How does a small protein grip the exposed edge of a β-strand? The backbone there offers hydrogen bonds to any strand that lines up beside it, but the partner's side chains must also suit the surrounding mix of greasy and charged groups. Our target is a Ras-associating domain-containing protein from Clupeocephala, and our binder is a 71-residue minibinder. All structures here are computer models, and all binding outcomes are predictions drawn from them, not measurements.

Target sequence: MELKVWVDGALRVVCGLSQNTSCQDVVISLAQAIGQTGRYVLIMKVRGTERPLVADECPLQQLVQLGQLASEVQFILRRNGSVLRNGPQEEEISAVK

Starting binder: GELSDDELVAILKERFPEYREEMLRFFRDFLRERFGRNEENFKVVFPPDAGRNDEFFRNFVKLYREWRRRN

Backbone model:
Amino acid sequence: MELKVWVDGALRVVCGLSQNTSCQDVVISLAQAIGQTGRYVLIMKVRGTERPLVADECPLQQLVQLGQLASEVQFILRRNGSVLRNGPQEEEISAVK
Amino acid sequence: GELSDDELVAILKERFPEYREEMLRFFRDFLRERFGRNEENFKVVFPPDAGRNDEFFRNFVKLYREWRRRN
Repeated sequence: MELKVWVDGALRVVCGLSQNTSCQDVVISLAQAIGQTGRYVLIMKVRGTERPLVADECPLQQLVQLGQLASEVQFILRRNGSVLRNGPQEEEISAVK
Repeated sequence: GELSDDELVAILKERFPEYREEMLRFFRDFLRERFGRNEENFKVVFPPDAGRNDEFFRNFVKLYREWRRRN
């Protein structure tokens, strides 16, 4: 199973996902391919609504829950270069090489 | 004669570091055909446990045999 994720306007495709592949695993794979450490948020966007995924969520399970809307979902990876943002950042995932 | 899917999976899994880049290129080329002209420019990424995940290799073998039937 593959997952399309937009990173800075470029498309990256994570291949070989299972229903149990976590958001954390996806972020780690993408950060390693980018070659940059930092904090990332994986965002699920459908019809203009963005929802960040937390580390334990599984993107393929989220698609199953959306049913027919799954075909309209965009996944976007946003990098936060700072951990000094206010408030809890449960959606942010630390990635190291 | 030919290797079974399980035998091919075992070989690919044991030698994953040697085959990793070739498998990446295969996934990219295979998926580029499926995505069409609007999504031709993309890069393929594997999850961190790809080399340890039998489902990953079984998926590759399935796509590879499908590709061979067409070519």

Binder residues 43 to 46 form a strand that pairs with the target's Leu11, Val13 and Cys15, with loops and two helices supplying further contacts. Each trial alters the best design so far, called the parent.

## Trial 1: positions 43 and 47

Q: Binder Lys43 pairs its backbone with target Leu11 and Val13, close to target Arg12. Pro47, just past the strand, rests against target Val14 and Gly16. Does the binder bind better with K43E/P47A?

A: Yes, far better by prediction, and this becomes the parent. Glu43 keeps the pairing without placing a positive charge beside Arg12. Ala47 has the backbone NH that proline lacks, and it hydrogen-bonds to target Cys15 while touching Leu17. Binder Asn53 also bonds to Leu17's backbone. Either substitution could explain the gain.

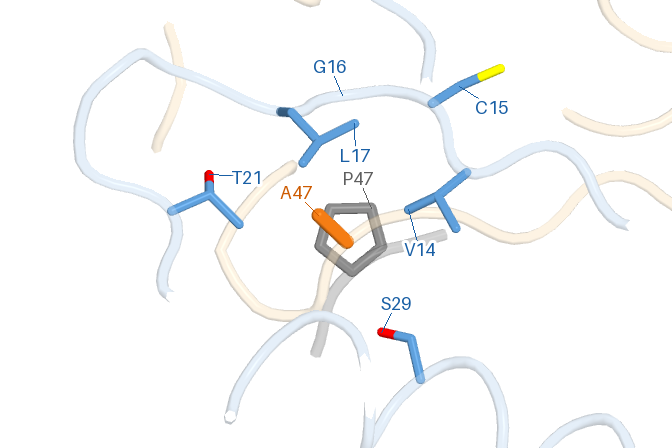
P47A near target Val14 to Leu17, with the old side chain gray, the new one orange and target residues blue. Throughout, dashed lines are the polar contacts of just the one model drawn; the text follows the consensus of the predictions, so the two can differ.

## Trial 2: positions 43 and 47 again

Q: Glu43 and Ala47 both form backbone hydrogen bonds with the target strand. Does E43I/A47P retain, exceed or fall short of the parent's binding?

A: It is predicted to fall far short. Ile43 still pairs and touches target Arg12, but Pro47 gives up the Cys15 bond, and binder Asn53 loses its bonds to target Gly16 and Leu17. This suggests that the NH at 47 matters, although Ile43 may share the blame.

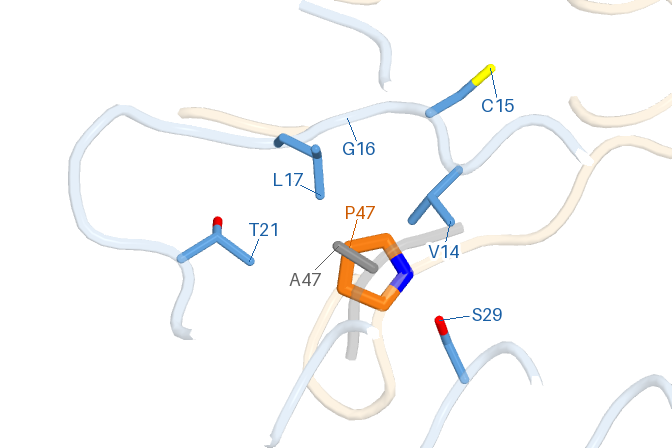
A47P beside target Val14, Cys15, Gly16 and Leu17.

## Trial 3: positions 45 and 50

Q: Binder Val45 pairs with target Val13 and Cys15, its side chain meeting Val14 and helical Ala33. Loop residue Ala50 touches target Gly16. Would you expect V45L/A50L to destabilise the complex?

A: Yes, the prediction is much worse, with no reliable placement of the binder. Either leucine may be too large for its space, but without a trustworthy structure that is a guess.

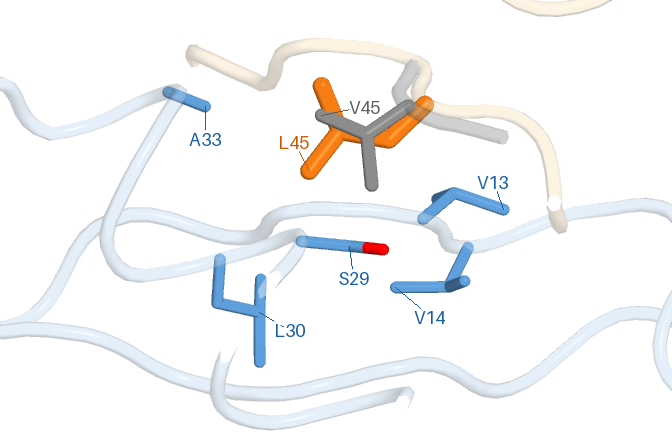
V45L among target Val13, Val14, Ser29, Leu30 and Ala33.

## Trial 4: positions 49 and 50

Q: In the binder's loop, Asp49 hydrogen-bonds to target Thr21 near the like-charged Asp25, and Ala50 touches Gly16. Is D49N/A50Y affinity-enhancing, affinity-reducing or neutral?

A: Strongly affinity-reducing, as modelled. Neither new residue holds a lasting contact, and Asn53 loses its bond to target Leu17. Binder Arg34 gains a salt bridge with target Glu2, evidently too little compensation. The bulky tyrosine may push the loop away.

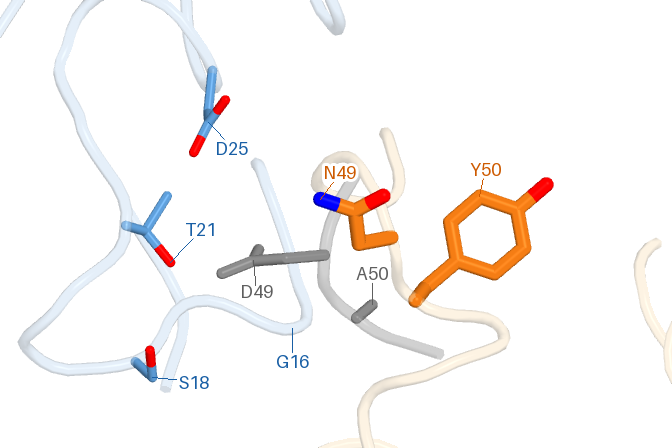
D49N/A50Y near target Gly16, Ser18, Thr21 and Asp25.

## Trial 5: position 63

Q: Leu63, in the binder's second helix, has no consistent contact with the target. Would L63R outcompete the parent?

A: Plausibly it would: predicted binding improves, and it becomes the parent. Arg63 forms a salt bridge with target Glu2. A long, positive side chain apparently reaches a partner that leucine could not use, and this time a single substitution earns the credit.

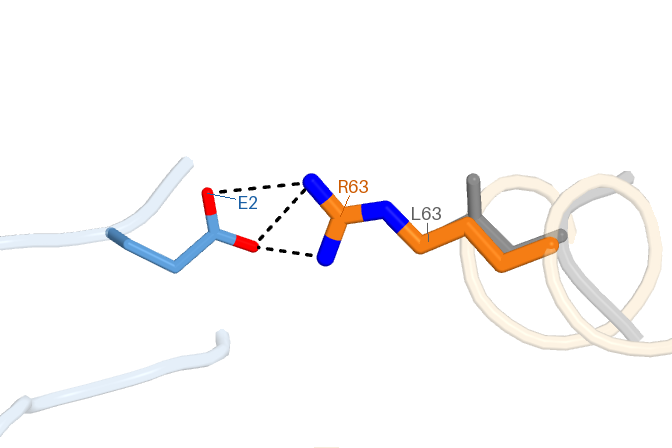
L63R and target Glu2.

## Trial 6: positions 27 and 47

Q: Phe27, in the binder's first helix, leans on target Cys15, and Ala47 bonds to that residue's backbone. Does F27K/A47G bind better?

A: No, it is computed to bind far worse. Lys27 still touches Cys15 and forms a salt bridge with target Glu2, and Gly47 keeps the backbone bond. However, binder Phe46 and Asn53 lose hydrogen bonds to target Ser29 and Gly16, respectively. Glycine may loosen the loop, or lysine may suit its greasy surroundings poorly.

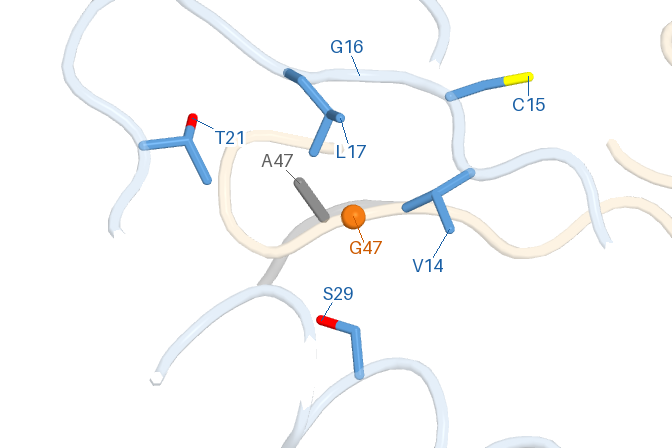
A47G beside target Val14 to Leu17.

## Trial 7: positions 49 and 63

Q: Binder Asp49 lies near target Asp25, and Arg63 pairs with target Glu2. Does D49Y/R63W match, beat or trail the parent?

A: It trails in predicted binding. Tyr49 only grazes Asp25, and Trp63 hardly reaches Glu2. Losing the salt bridge is a likely cost, given trial 5, though tyrosine's part cannot be separated.

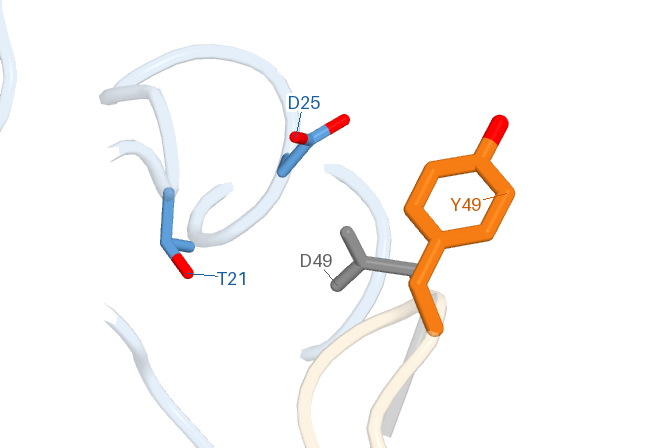
D49Y near target Thr21 and Asp25.

## Trial 8: position 38

Q: Asn38 sits in the binder loop before the strand and makes no persistent target contact. Would you expect N38G to destabilise the complex?

A: Yes, the modelled complex is much less favorable. Gly38 makes no lasting contact either, so the contacts do not explain this. Perhaps the added flexibility unsettles the loop, whose Glu39 and Phe42 do touch the target.

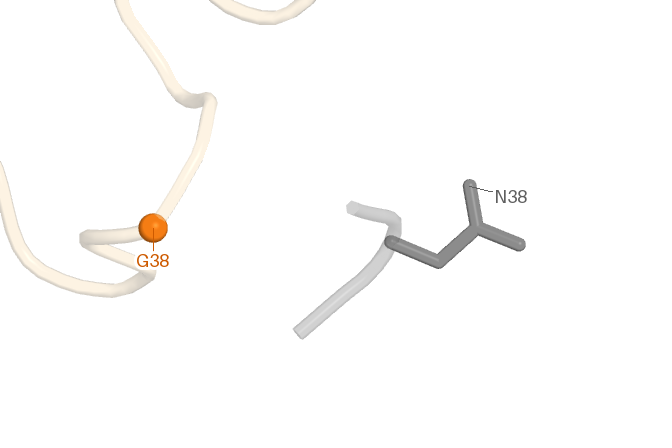
N38G, with the old binder laid onto the new pose and no target residue close enough to draw.

## Trial 9: positions 46 and 56

Q: Binder Phe46 covers target Cys15 and hydrogen-bonds through its backbone to Ser29. Phe56, in the second helix, lies against target Gly16. How would you classify the effect of F46I/F56L on affinity?

A: It is predicted to be sharply affinity-reducing. Leu56 reaches Cys15 and Gly16, but Ile46 keeps only faint contact with Cys15 and Ser29, and Asn53 loses its Gly16 bond. The smaller side chains probably fill this patch less well than the two rings.

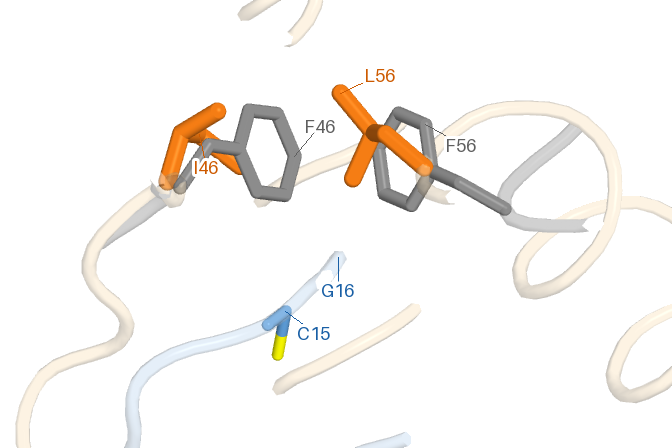
F46I/F56L over target Cys15 and Gly16.

## Trial 10: positions 27 and 49

Q: Binder Phe27 touches target Cys15, while Asp49 sits close to target Asp25. Would F27L/D49E outcompete the parent?

A: Plausibly yes: it is predicted to bind better and becomes the parent. Leu27 keeps the Cys15 contact. Glu49 lies against target Thr21 and hydrogen-bonds to it, though it remains near Asp25. Its extra reach may help, but leucine could contribute too.

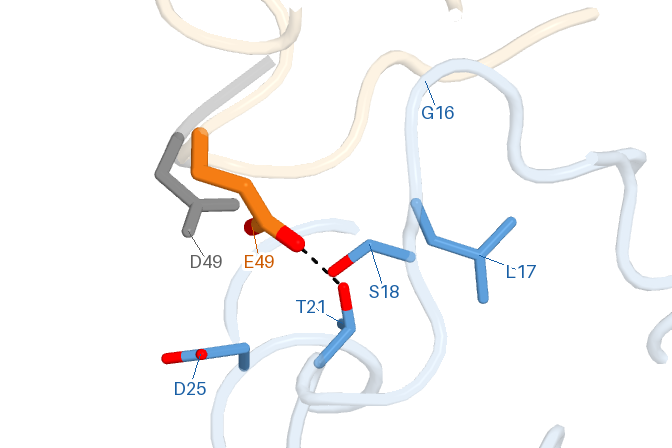
D49E near target Ser18, Thr21 and Asp25.

## Trial 11: positions 45 and 48

Q: Binder Val45 pairs with the target strand and touches helical Ser29 and Ala33. Pro48 rests on target Asp25. Does V45I/P48K bind better?

A: No, the prediction is far worse, and no dependable binding geometry emerges. Lysine might seem a natural partner for Asp25, but proline's rigidity may matter more. Alternatively, isoleucine may crowd position 45, as leucine may have done.

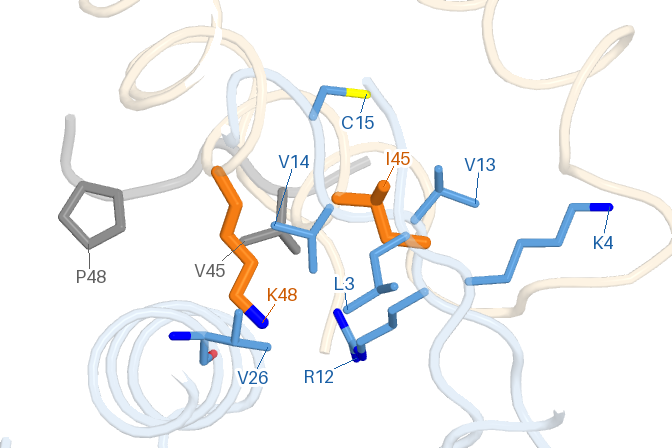
V45I/P48K laid onto the parent's pose, with target Arg12 to Cys15 among the residues drawn.

## Trial 12: position 47

Q: Binder Ala47 bonds to target Cys15 and nestles against Leu17. Does A47R retain, exceed or fall short of the parent's binding?

A: It falls far short in the prediction, which cannot settle on a bound arrangement. Arginine has a backbone NH too, so its size or charge is the likely problem.

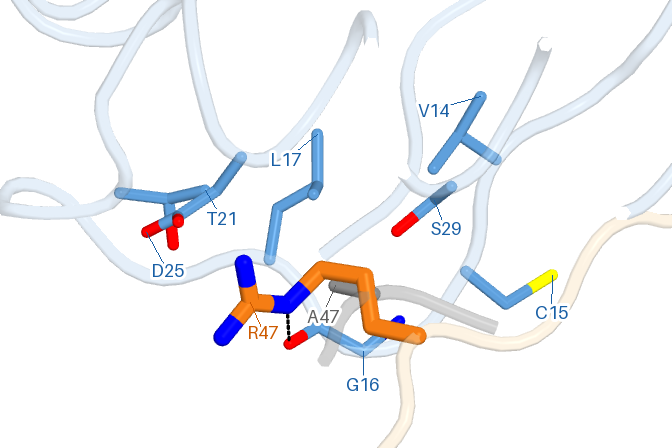
A47R near target Cys15, Leu17 and Asp25.

## Trial 13: positions 47 and 49

Q: Binder Ala47 contacts target Cys15 and Leu17, and Glu49 bonds to Thr21 near Asp25. Would you expect A47H/E49R to destabilise the complex?

A: Yes, markedly, according to the model. His47 keeps alanine's contacts and reaches Asp25, with which Arg49 forms a salt bridge. Yet the Thr21 bond disappears, as do the binder's Phe46 bond to Ser29, Leu27 contact with Cys15 and Leu31 contact with Glu2. The larger residues may shift the whole binder.

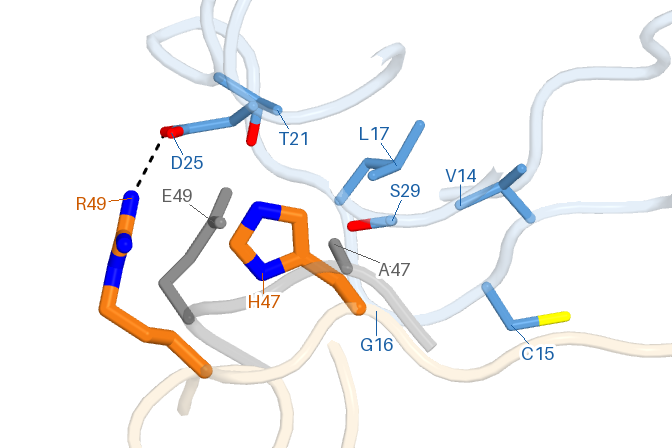
A47H/E49R near target Leu17, Thr21 and Asp25.

## Trial 14: positions 42 and 44

Q: Binder Phe42, just before the strand, covers target Leu11 and Val13, while Val44 touches Cys15. Does F42M/V44F enhance affinity, reduce it or leave it unchanged?

A: Predicted affinity drops greatly, and the binder's position becomes uncertain. Both residues remain hydrophobic, so shape is the suspect: methionine lacks the flat ring, and phenylalanine may overfill valine's space.

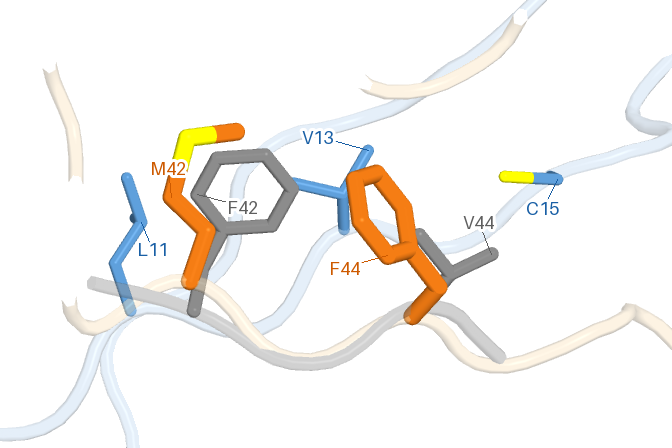
F42M/V44F near target Leu11, Val13 and Cys15.

## Trial 15: positions 27 and 46

Q: Binder Leu27 and Phe46 both touch target Cys15, and Phe46's backbone bonds to Ser29. Would L27M/F46Y outcompete the parent?

A: Plausibly not; they look evenly matched in the prediction, and the parent stays. Tyr46 preserves both interactions, while Met27 touches target Glu2 instead of Cys15. Keeping an aromatic ring at 46 probably makes this change easy to accommodate.

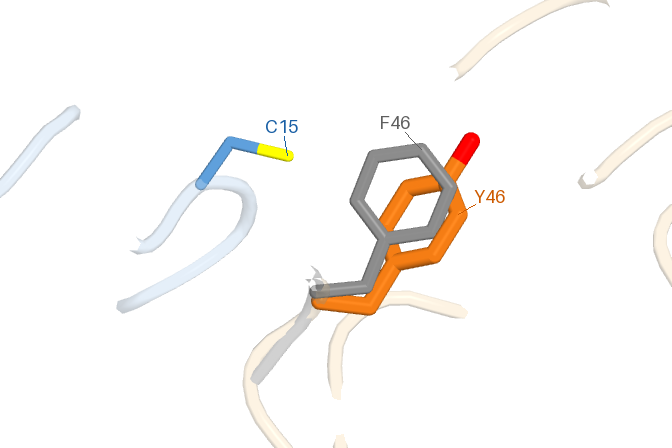
F46Y against target Cys15.

## Trial 16: positions 43 and 48

Q: Binder Glu43 pairs with target Leu11 and Val13, and Pro48 touches Asp25. Does E43R/P48G bind better?

A: No, it is predicted to bind far worse, with no credible docked structure. Arginine would return a positive charge to the vicinity of target Arg12, and glycine would relax the loop. Either could be responsible.

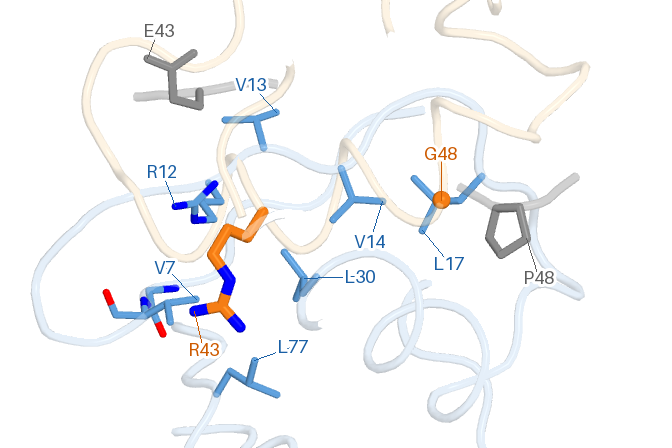
E43R/P48G laid onto the parent's pose, with target Arg12, Val13 and Val14 among the residues drawn.

## What this target wants

The best design comes from trial 10 and carries F27L/K43E/P47A/D49E/L63R. Its interface is modelled with confidence, and its predicted binding is far better than the starting binder's.

Final binder: GELSDDELVAILKERFPEYREEMLRFLRDFLRERFGRNEENFEVVFAPEAGRNDEFFRNFVKRYREWRRRN

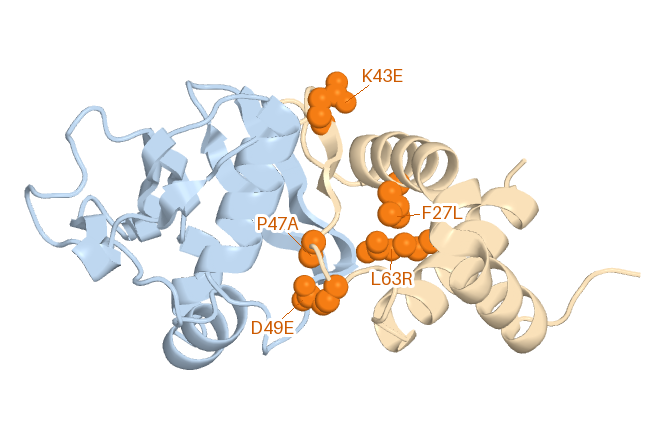
The final complex, with the target pale blue, the binder pale orange and the changed side chains as orange spheres.

The predictions favor backbone pairing from binder positions 43, 45 and 47 to target Leu11, Val13 and Cys15, with glutamate at 43, valine at 45 and alanine at 47. Around that strand they favor hydrophobic side chains of fitting shape: Phe42 over target Leu11 and Val13; Leu27, Val44 and phenylalanine or tyrosine at 46 against Cys15; and Phe56 over Gly16. Polar contacts complete the interface, with binder Glu39 meeting target Lys4, Glu49 meeting Thr21, Asn53 meeting the Gly16 and Leu17 backbone, and Arg63 meeting Glu2.

The clearest things to avoid are arginine at 47 and glycine at 38. Paired substitutions also warn, less decisively, against proline, glycine or histidine at 47, extra bulk at 44, 45 or 50, positive charge at 43, and replacing Pro48. A new salt bridge looks worthwhile only when the existing hydrogen bonds and packing survive it.